# Side-chain edits in a minibinder against a ubiquinol-cytochrome c chaperone domain protein

Target sequence: MFLTKLFKTKPAYSEEVQALYIAMVNQSRLPVFYSDFEVADTVEGRFDMILLHAYALFRKLKAGGEATEEFAQSLWDLMFADMDQNLRELGVGDMGLARRVPRMAEAFYGRITVYEEGLNAQDEDALLKSALDRNLYLKTPVSDESLTKMAQYLRDIITNLDNADLNDLQKGEIQFGTPPSKET

Starting binder sequence: GAKEIVEKYFQKALEAARKVKANDTEETQEEFLAAQLKFYFDVFQKVGDPKIMIKLAEKLRFASEKILS

Folding the sequences together gives this model.
């Protein structure tokens, strides 16, 4: 009986999908977000920064329709598998096999919902800043200045991705743009 | 339609959960992970509404927990 380990040892993800995912995670971990933007440097804050960038990236890939669907599914699978492994390694209590993926999916769909509503509200980012406060900053204090900068950053990366070539993205090439930082 | 895709992938995920219940190995757990990810991606492509997907995620979790308990 050979449902064989040979199929388990094959790379599950292309080099291009892995490169794009790594670029997204690296952008999400830039120190400026945790120093100047006041995101909490915790598991939760880092997770929510990944979700912010994932929202922007999947929004762009969805615009590609069928042309990017297979690539987007691979990136989706990689992101959730990596998040699941991180939760397992942290030993987050009794979060069992049936709960981790649905909980992460609920978190991501929740972020899609509130960020989309905020971006479309035509209220000078009042709703978007509220969504960021609740879903990125959670229970941590944040200034109005930082909320304003983060809302503008989200709009900036969406604009940069709107201008990006889908072929370049599918080669693993992405430039979100540099977040503003203080001089010191 | 969307209803048929939801039911198809929901049942595939539950079938994968039953395989874990019957024989809990790394392979059956990975099959269950893959079935869940397929459900969320493909169903969302058809449903298009993340609020509905939140409700579907809750239903799949509850049904999967009952199987694996």
């Amino acid at each position: 009986m050979f449902l064989t380990k040979l199929f388990k040892t094959k790379p599950a993800y292309s080099e291009e999908v892995q490169a794009l995912y790594i670029a997204m995670v690296n952008q999400s971990r830039l120190p400026v977000f945790y120093s100047d933007f006041e995101v909490a440097d915790t598991v939760e804050g880092r997770f929510d920064m990944i979700l912010l960038h994932a929202y922007a990236l999947f929004r762009k890939l969805k615009a590609g329709g069928e042309a990017t669907e297979e690539f987007a599914q691979s990136l989706w699978d990689l992101m959730f598998a990596d998040m699941d492994q991180n939760l397992r390694e942290l030993g987050v209590g009794d979060m069992g096999l049936a709960r981790r993926v649905p909980r992460m999916a609920e978190a991501f769909y929740g972020r899609i919902t509130v960020y989309e509503e905020g971006l479309n509200a035509q209220d000078e980012d009042a709703l978007l800043k509220s969504a960021l406060d609740r879903n990125l900053y959670l229970k941590t204090p944040v200034s109005d200045e930082s909320l304003t900068k983060m809302a503008q950053y989200l709009r900036d990366i969406i604009t940069n991705l709107d201008n990006a070539d889908l072929n370049d993205l599918q080669k693993g090439e992405i430039q979100f743009g540099t977040p503003p930082s203080k001089e010191t | 339609g969307a209803k048929e895709i939801v039911e198809k992938y929901f049942q595939k995920a539950l079938e994968a959960a039953r395989k874990v219940k019957a024989n809990d190995t790394e392979e059956t757990q990975e099959e269950f992970l893959a079935a869940q990810l397929k459900f969320y991606f493909d169903v969302f492509q058809k449903v298009g509404d993340p609020k509905i997907m939140i409700k579907l995620a809750e239903k799949l979790r509850f049904a999967s927990e009952k199987i694996l308990s």

The target was a ubiquinol-cytochrome c chaperone domain-containing protein from Alphaproteobacteria, and the site was mostly helical. One side carried Trp76 and Phe80 alongside the acidic Glu69 and Asp77. The other ran from a loop at Leu97 and Ala98 into a helical stretch bearing Arg99, Val101, Pro102, Glu106, Tyr109 and Ile112. The 69-residue binder met this surface mainly with its second and third helices.

All structures and effects on binding described here were computed, and none was measured at the bench. Each design was made from, and compared with, the best one so far, called the template.

## 1. F32L

In the F32L variant, the binder's predicted hold on the target was weaker. Phe32, on helix 2, had rested against Leu97 and Ala98 of the target loop, whereas leucine made no lasting contact. The smaller side chain probably could not reach the loop, and the template kept Phe32.

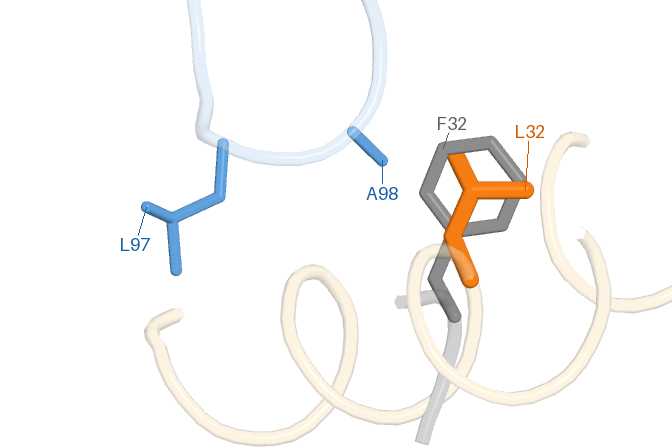
F32L beside target Leu97 and Ala98, with the old side chain in gray, the new one in orange and target residues in blue. In every panel, a dashed line is a polar contact in that particular model; some don't hold up in repeat predictions, and the text doesn't count them.

## 2. F44A

Relative to the template, F44A was predicted to be severely detrimental to binding. Phe44, on helix 2, had lain against target Tyr109 and Ile112, and with alanine the binder could not be placed reliably. Losing the ring plausibly left that hydrophobic patch uncovered. The edit was dropped.

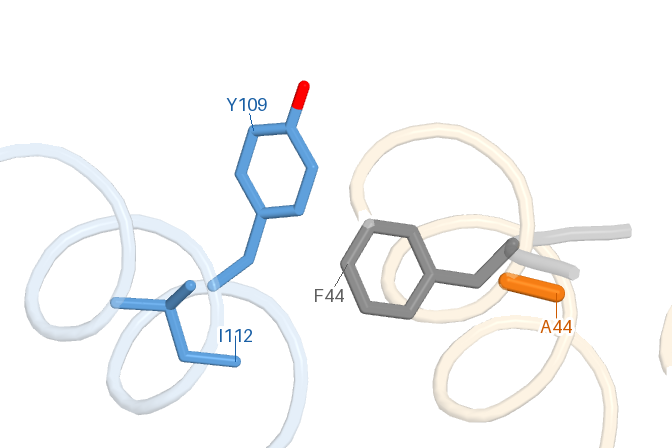
F44A with target Tyr109 and Ile112.

## 3. Q36Y

Q36Y left the computed affinity far lower. Gln36, in the middle of helix 2, had touched target Val101. Tyrosine met Pro102 instead, and binder Arg61 lost its packing against target Arg99. The rigid ring may have been too bulky for this spot, and glutamine stayed.

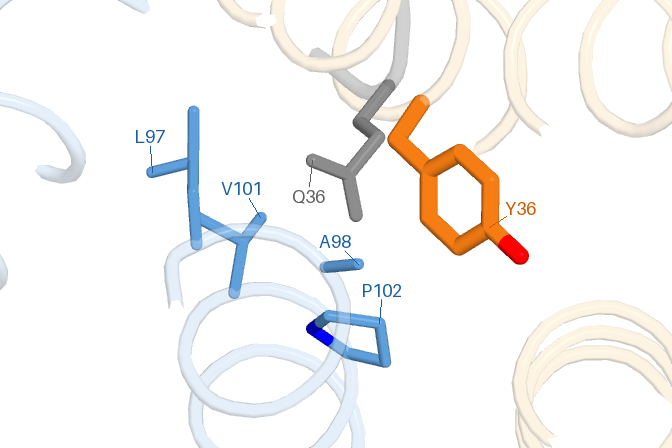
Q36Y near target Leu97, Ala98, Val101 and Pro102.

## 4. F41I

The F41I variant was modelled as a far weaker binder than the template. From helix 2, Phe41 had covered target Glu69, Ala72, Gln73 and Trp76. Isoleucine kept the last two but traded the others for Asp77 and Phe80. Despite some new contacts elsewhere, binder Tyr40, Phe44 and Pro50 each lost a packing partner, which suggested that the branched side chain had changed how the binder sat. Phe41 was retained.

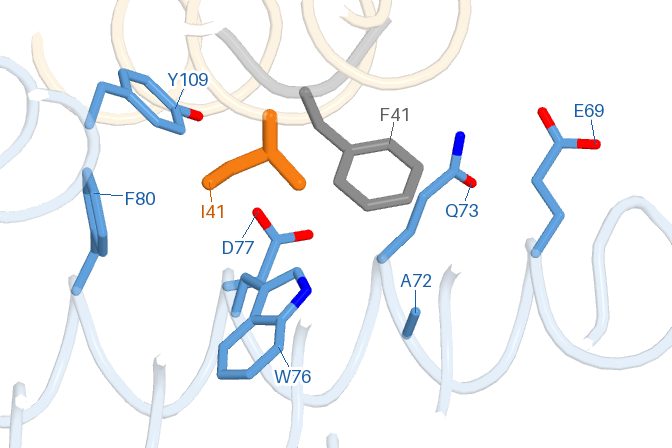
F41I among target Glu69, Ala72, Gln73, Trp76, Asp77 and Phe80.

## 5. E30P

The E30P form was predicted to grip the target far less tightly. Glu30 had made no persistent contact with the target, and the variant gave no trustworthy complex, so contacts did not explain the loss. Proline lacks the amide hydrogen needed within a helix and probably disrupted helix 2. It was not kept.

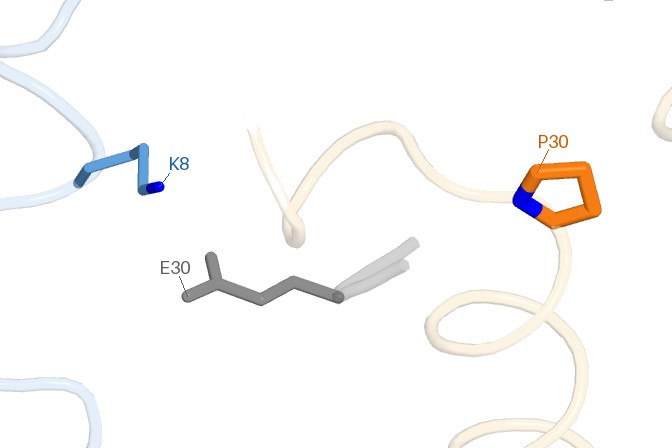
E30P, with the variant laid onto the earlier design's pose and target Lys8 drawn.

## 6. L37R

With L37R, the binder's modelled hold on the target was stronger. Leu37, on helix 2, had sat against target Asp77 and Phe80. Arginine kept both contacts, reached Val101 and formed a salt bridge with Asp77, while its backbone hydrogen-bonded to Trp76. It seemed to suit this mixed surface by offering an aliphatic stem for packing and a positive tip for the carboxylate. This design became the template.

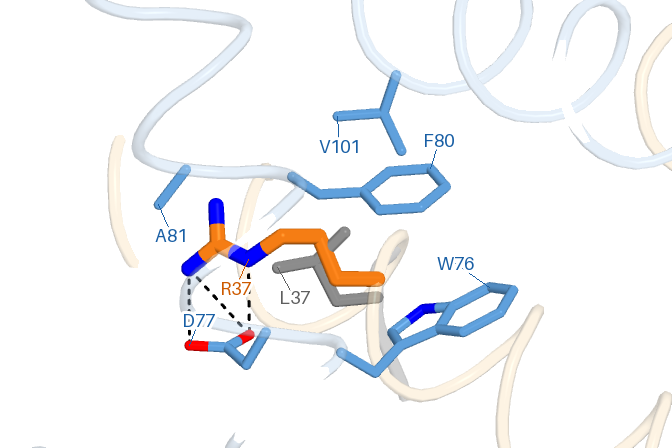
L37R with target Trp76, Asp77, Phe80 and Val101.

## 7. Q36M

Q36M was expected to be roughly neutral for binding. Methionine preserved the contact with target Val101 and added Pro102, to no clear benefit. A flexible, unbranched chain apparently fitted where tyrosine had not. The template kept Gln36.

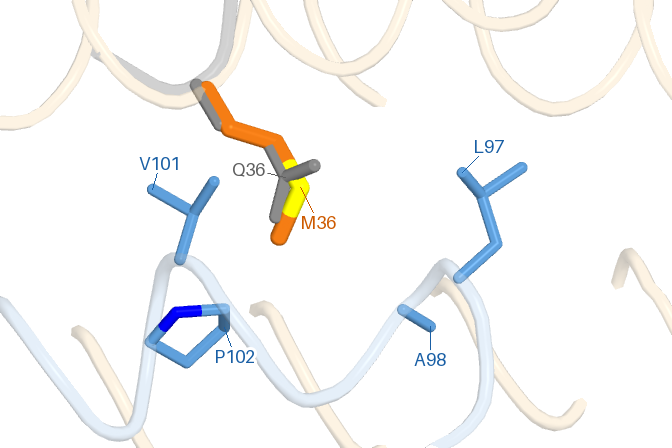
Q36M near target Leu97, Ala98, Val101 and Pro102.

## 8. Q36Y+K38I

Together, Q36Y+K38I left the predicted affinity much lower. Tyr36 again exchanged target Val101 for Pro102, and binder Arg37 lost Val101 too. Position 38, also on helix 2, only grazed target Gln73 as either lysine or isoleucine. Tyrosine was the likelier cause, given design 3, although K38I was never tested alone. Neither edit was carried forward.

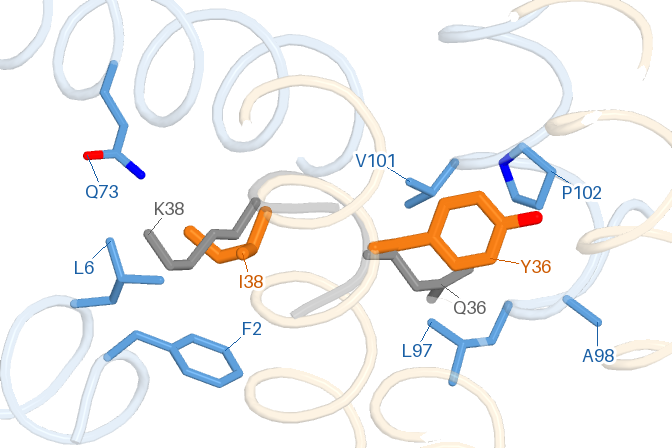
Q36Y+K38I with target residues including Gln73, Val101 and Pro102.

## 9. V20F+E65V

The V20F+E65V variant was little different from the template in computed binding. Position 20, on helix 1, touched target Leu97 before and after. On helix 3, Val65 gave up the glutamate's salt bridge to target Arg99 but still lay against that residue and added Ala98. Gains and losses may have cancelled, or both edits may have mattered little. The template was unchanged.

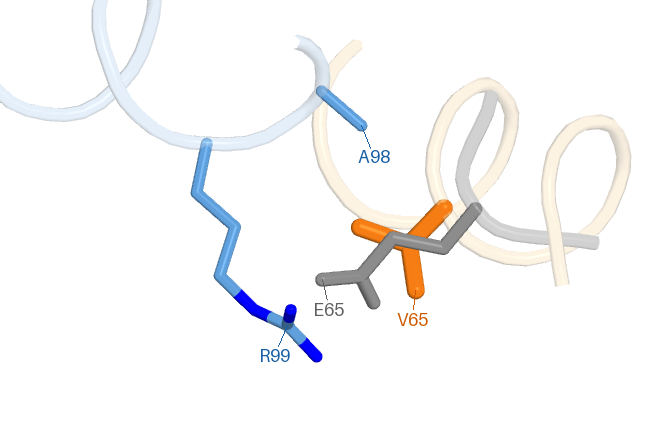
E65V beside target Ala98 and Arg99.

## 10. F44R

The F44R form was predicted to grip the target less tightly. Arginine kept the phenylalanine's contact with target Tyr109 but left Ile112 for Lys62, another positive residue. Taken with F44A, this suggested that a long side chain could only partly stand in for a hydrophobic ring. Phe44 stayed.

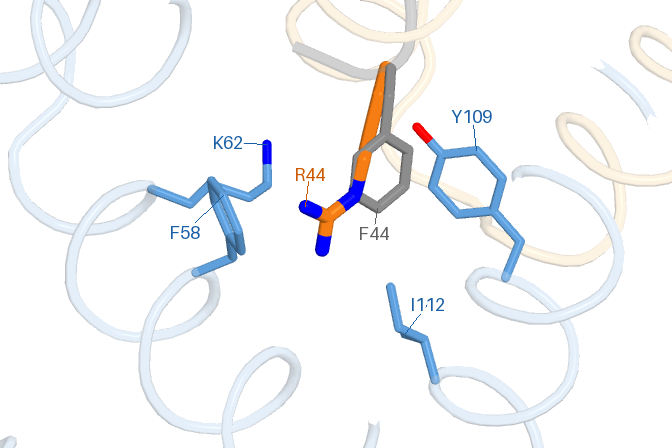
F44R among target Phe58, Lys62, Tyr109 and Ile112.

## 11. Y40L

In the Y40L variant, the computed hold on the target was stronger. Leucine, on helix 2, retained the tyrosine's contacts with target Val101, Ala105 and Tyr109, including the hydrogen bond from its own backbone to Tyr109. It let go of target Pro102, which binder Gln36 and Leu60 picked up, and Gln36 also hydrogen-bonded to the backbone of target Ala98. A smaller, nonpolar side chain perhaps let the surrounding residues settle better. Y40L joined L37R in the template.

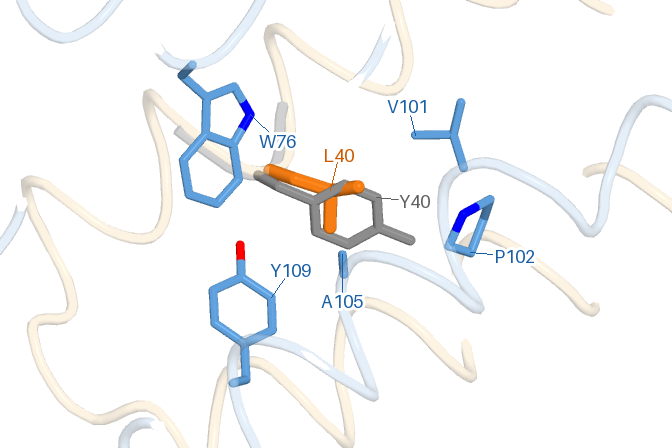
Y40L with target Trp76, Val101, Pro102, Ala105 and Tyr109.

## 12. L40H

Against this template, L40H was predicted to be detrimental to binding. Histidine touched target Trp76 and hydrogen-bonded to Tyr109 but lost Val101, and the contacts just gained by binder Gln36 and Leu60 disappeared. Like tyrosine, it put a ring with a polar group into a largely nonpolar setting, which probably suited leucine better. Leu40 remained.

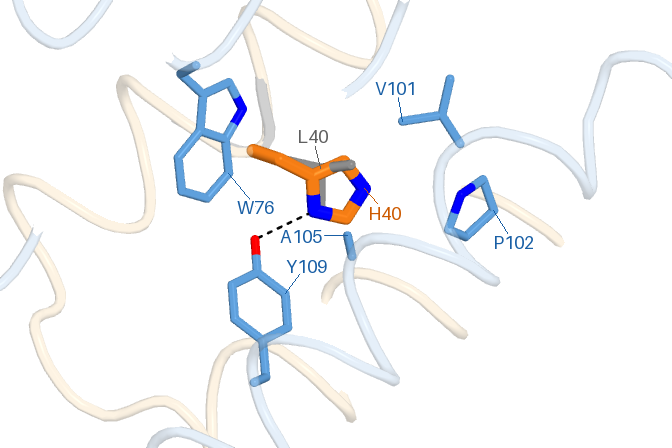
L40H with target Trp76, Val101, Pro102, Ala105 and Tyr109.

## 13. F41W

F41W left the modelled affinity about where it was. Tryptophan held on to target Ala72, Gln73 and Trp76 and exchanged Glu69 for Phe58. Set beside the isoleucine result, this implied that a broad aromatic face mattered more than the particular ring. The template kept Phe41.

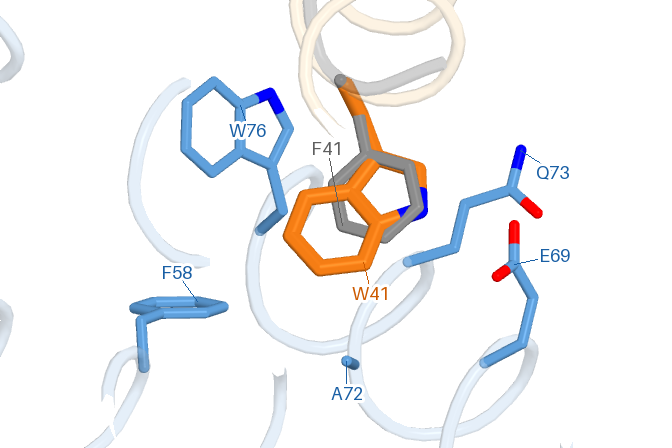
F41W among target Phe58, Glu69, Ala72, Gln73 and Trp76.

## 14. P50H+E58V

The P50H+E58V variant was a stronger predicted binder than the template. At the start of helix 3, His50 kept the proline's contacts with target Ile112 and Thr113 and met Glu116 in place of Tyr109. Further along, Glu58 had only brushed target Glu106, whereas valine packed against it, possibly also relieving repulsion between the two acids. Elsewhere, binder Lys38, Val43 and Phe44 gained contacts with target Gln73, Tyr109 and Phe58, respectively. The credit could not be divided between the edits, and both entered the template.

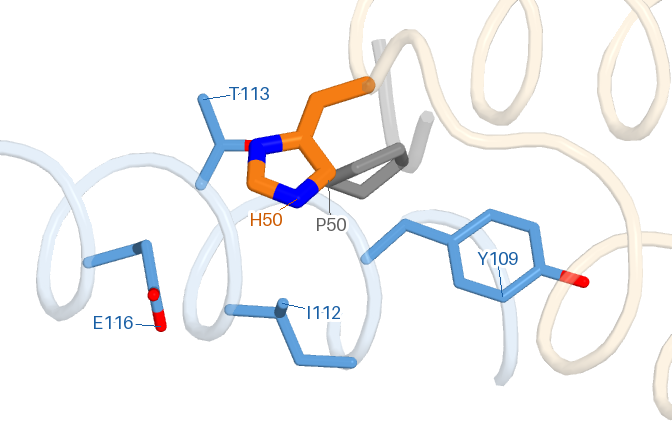
P50H with target Tyr109, Ile112, Thr113 and Glu116.

## 15. L68K

The L68K form was expected to grip the target about as tightly as the template. Near the end of helix 3, Leu68 had touched target Ala98. Lysine met Leu97 instead, and binder Ser64 also lost Ala98. These peripheral contacts seemed to count for little, and the edit was not adopted.

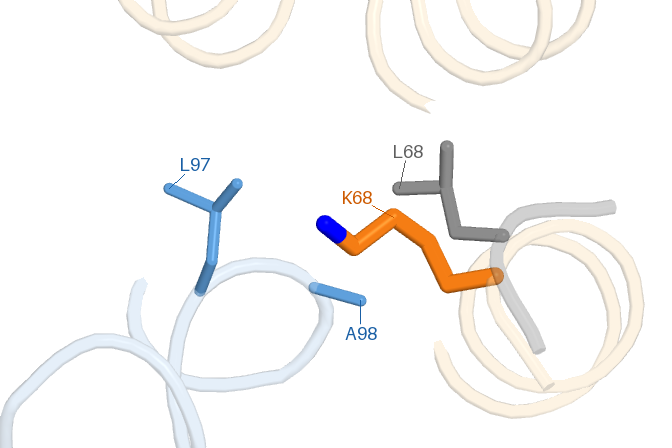
L68K beside target Leu97 and Ala98.

## The best design and what the target wanted

Design 14, carrying L37R+Y40L+P50H+E58V, was the best of the series. Its predicted binding was far better than that of the start, and its interface was modelled with confidence.

Final binder sequence: GAKEIVEKYFQKALEAARKVKANDTEETQEEFLAAQRKFLFDVFQKVGDHKIMIKLAVKLRFASEKILS

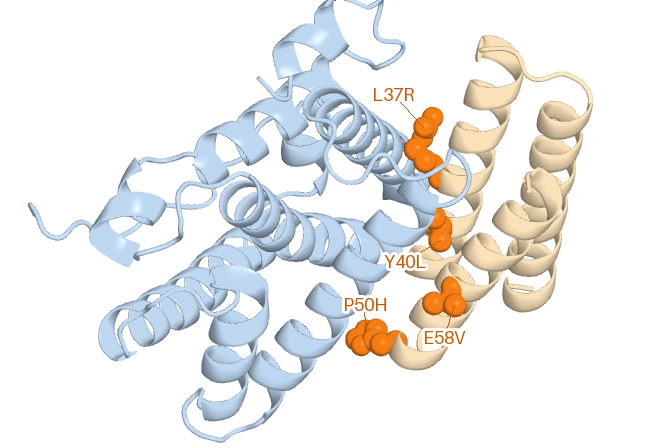
The whole final complex, with the target in pale blue, the binder in pale orange and side chains that differ from the start as orange spheres.

The predictions favored an interface carried by binder helix 2, with aromatic rings at position 32 against the target's Leu97 loop, at 41 against Gln73 and Trp76, and at 44 against Ile112 and its neighbors. Between these, they preferred arginine at 37 to pair with target Asp77, leucine at 40 against Val101, Ala105 and Tyr109, and a flexible glutamine or methionine at 36. On helix 3 they favored His50 and Val58 as a pair, facing target Glu116 and Glu106, and tolerated the changes tried at 65 and 68.

The predictions argued against replacing the three aromatic anchors with nonaromatic side chains, putting tyrosine at 36 or a polar ring at 40, and placing proline within helix 2, even at a position with no lasting contact with the target.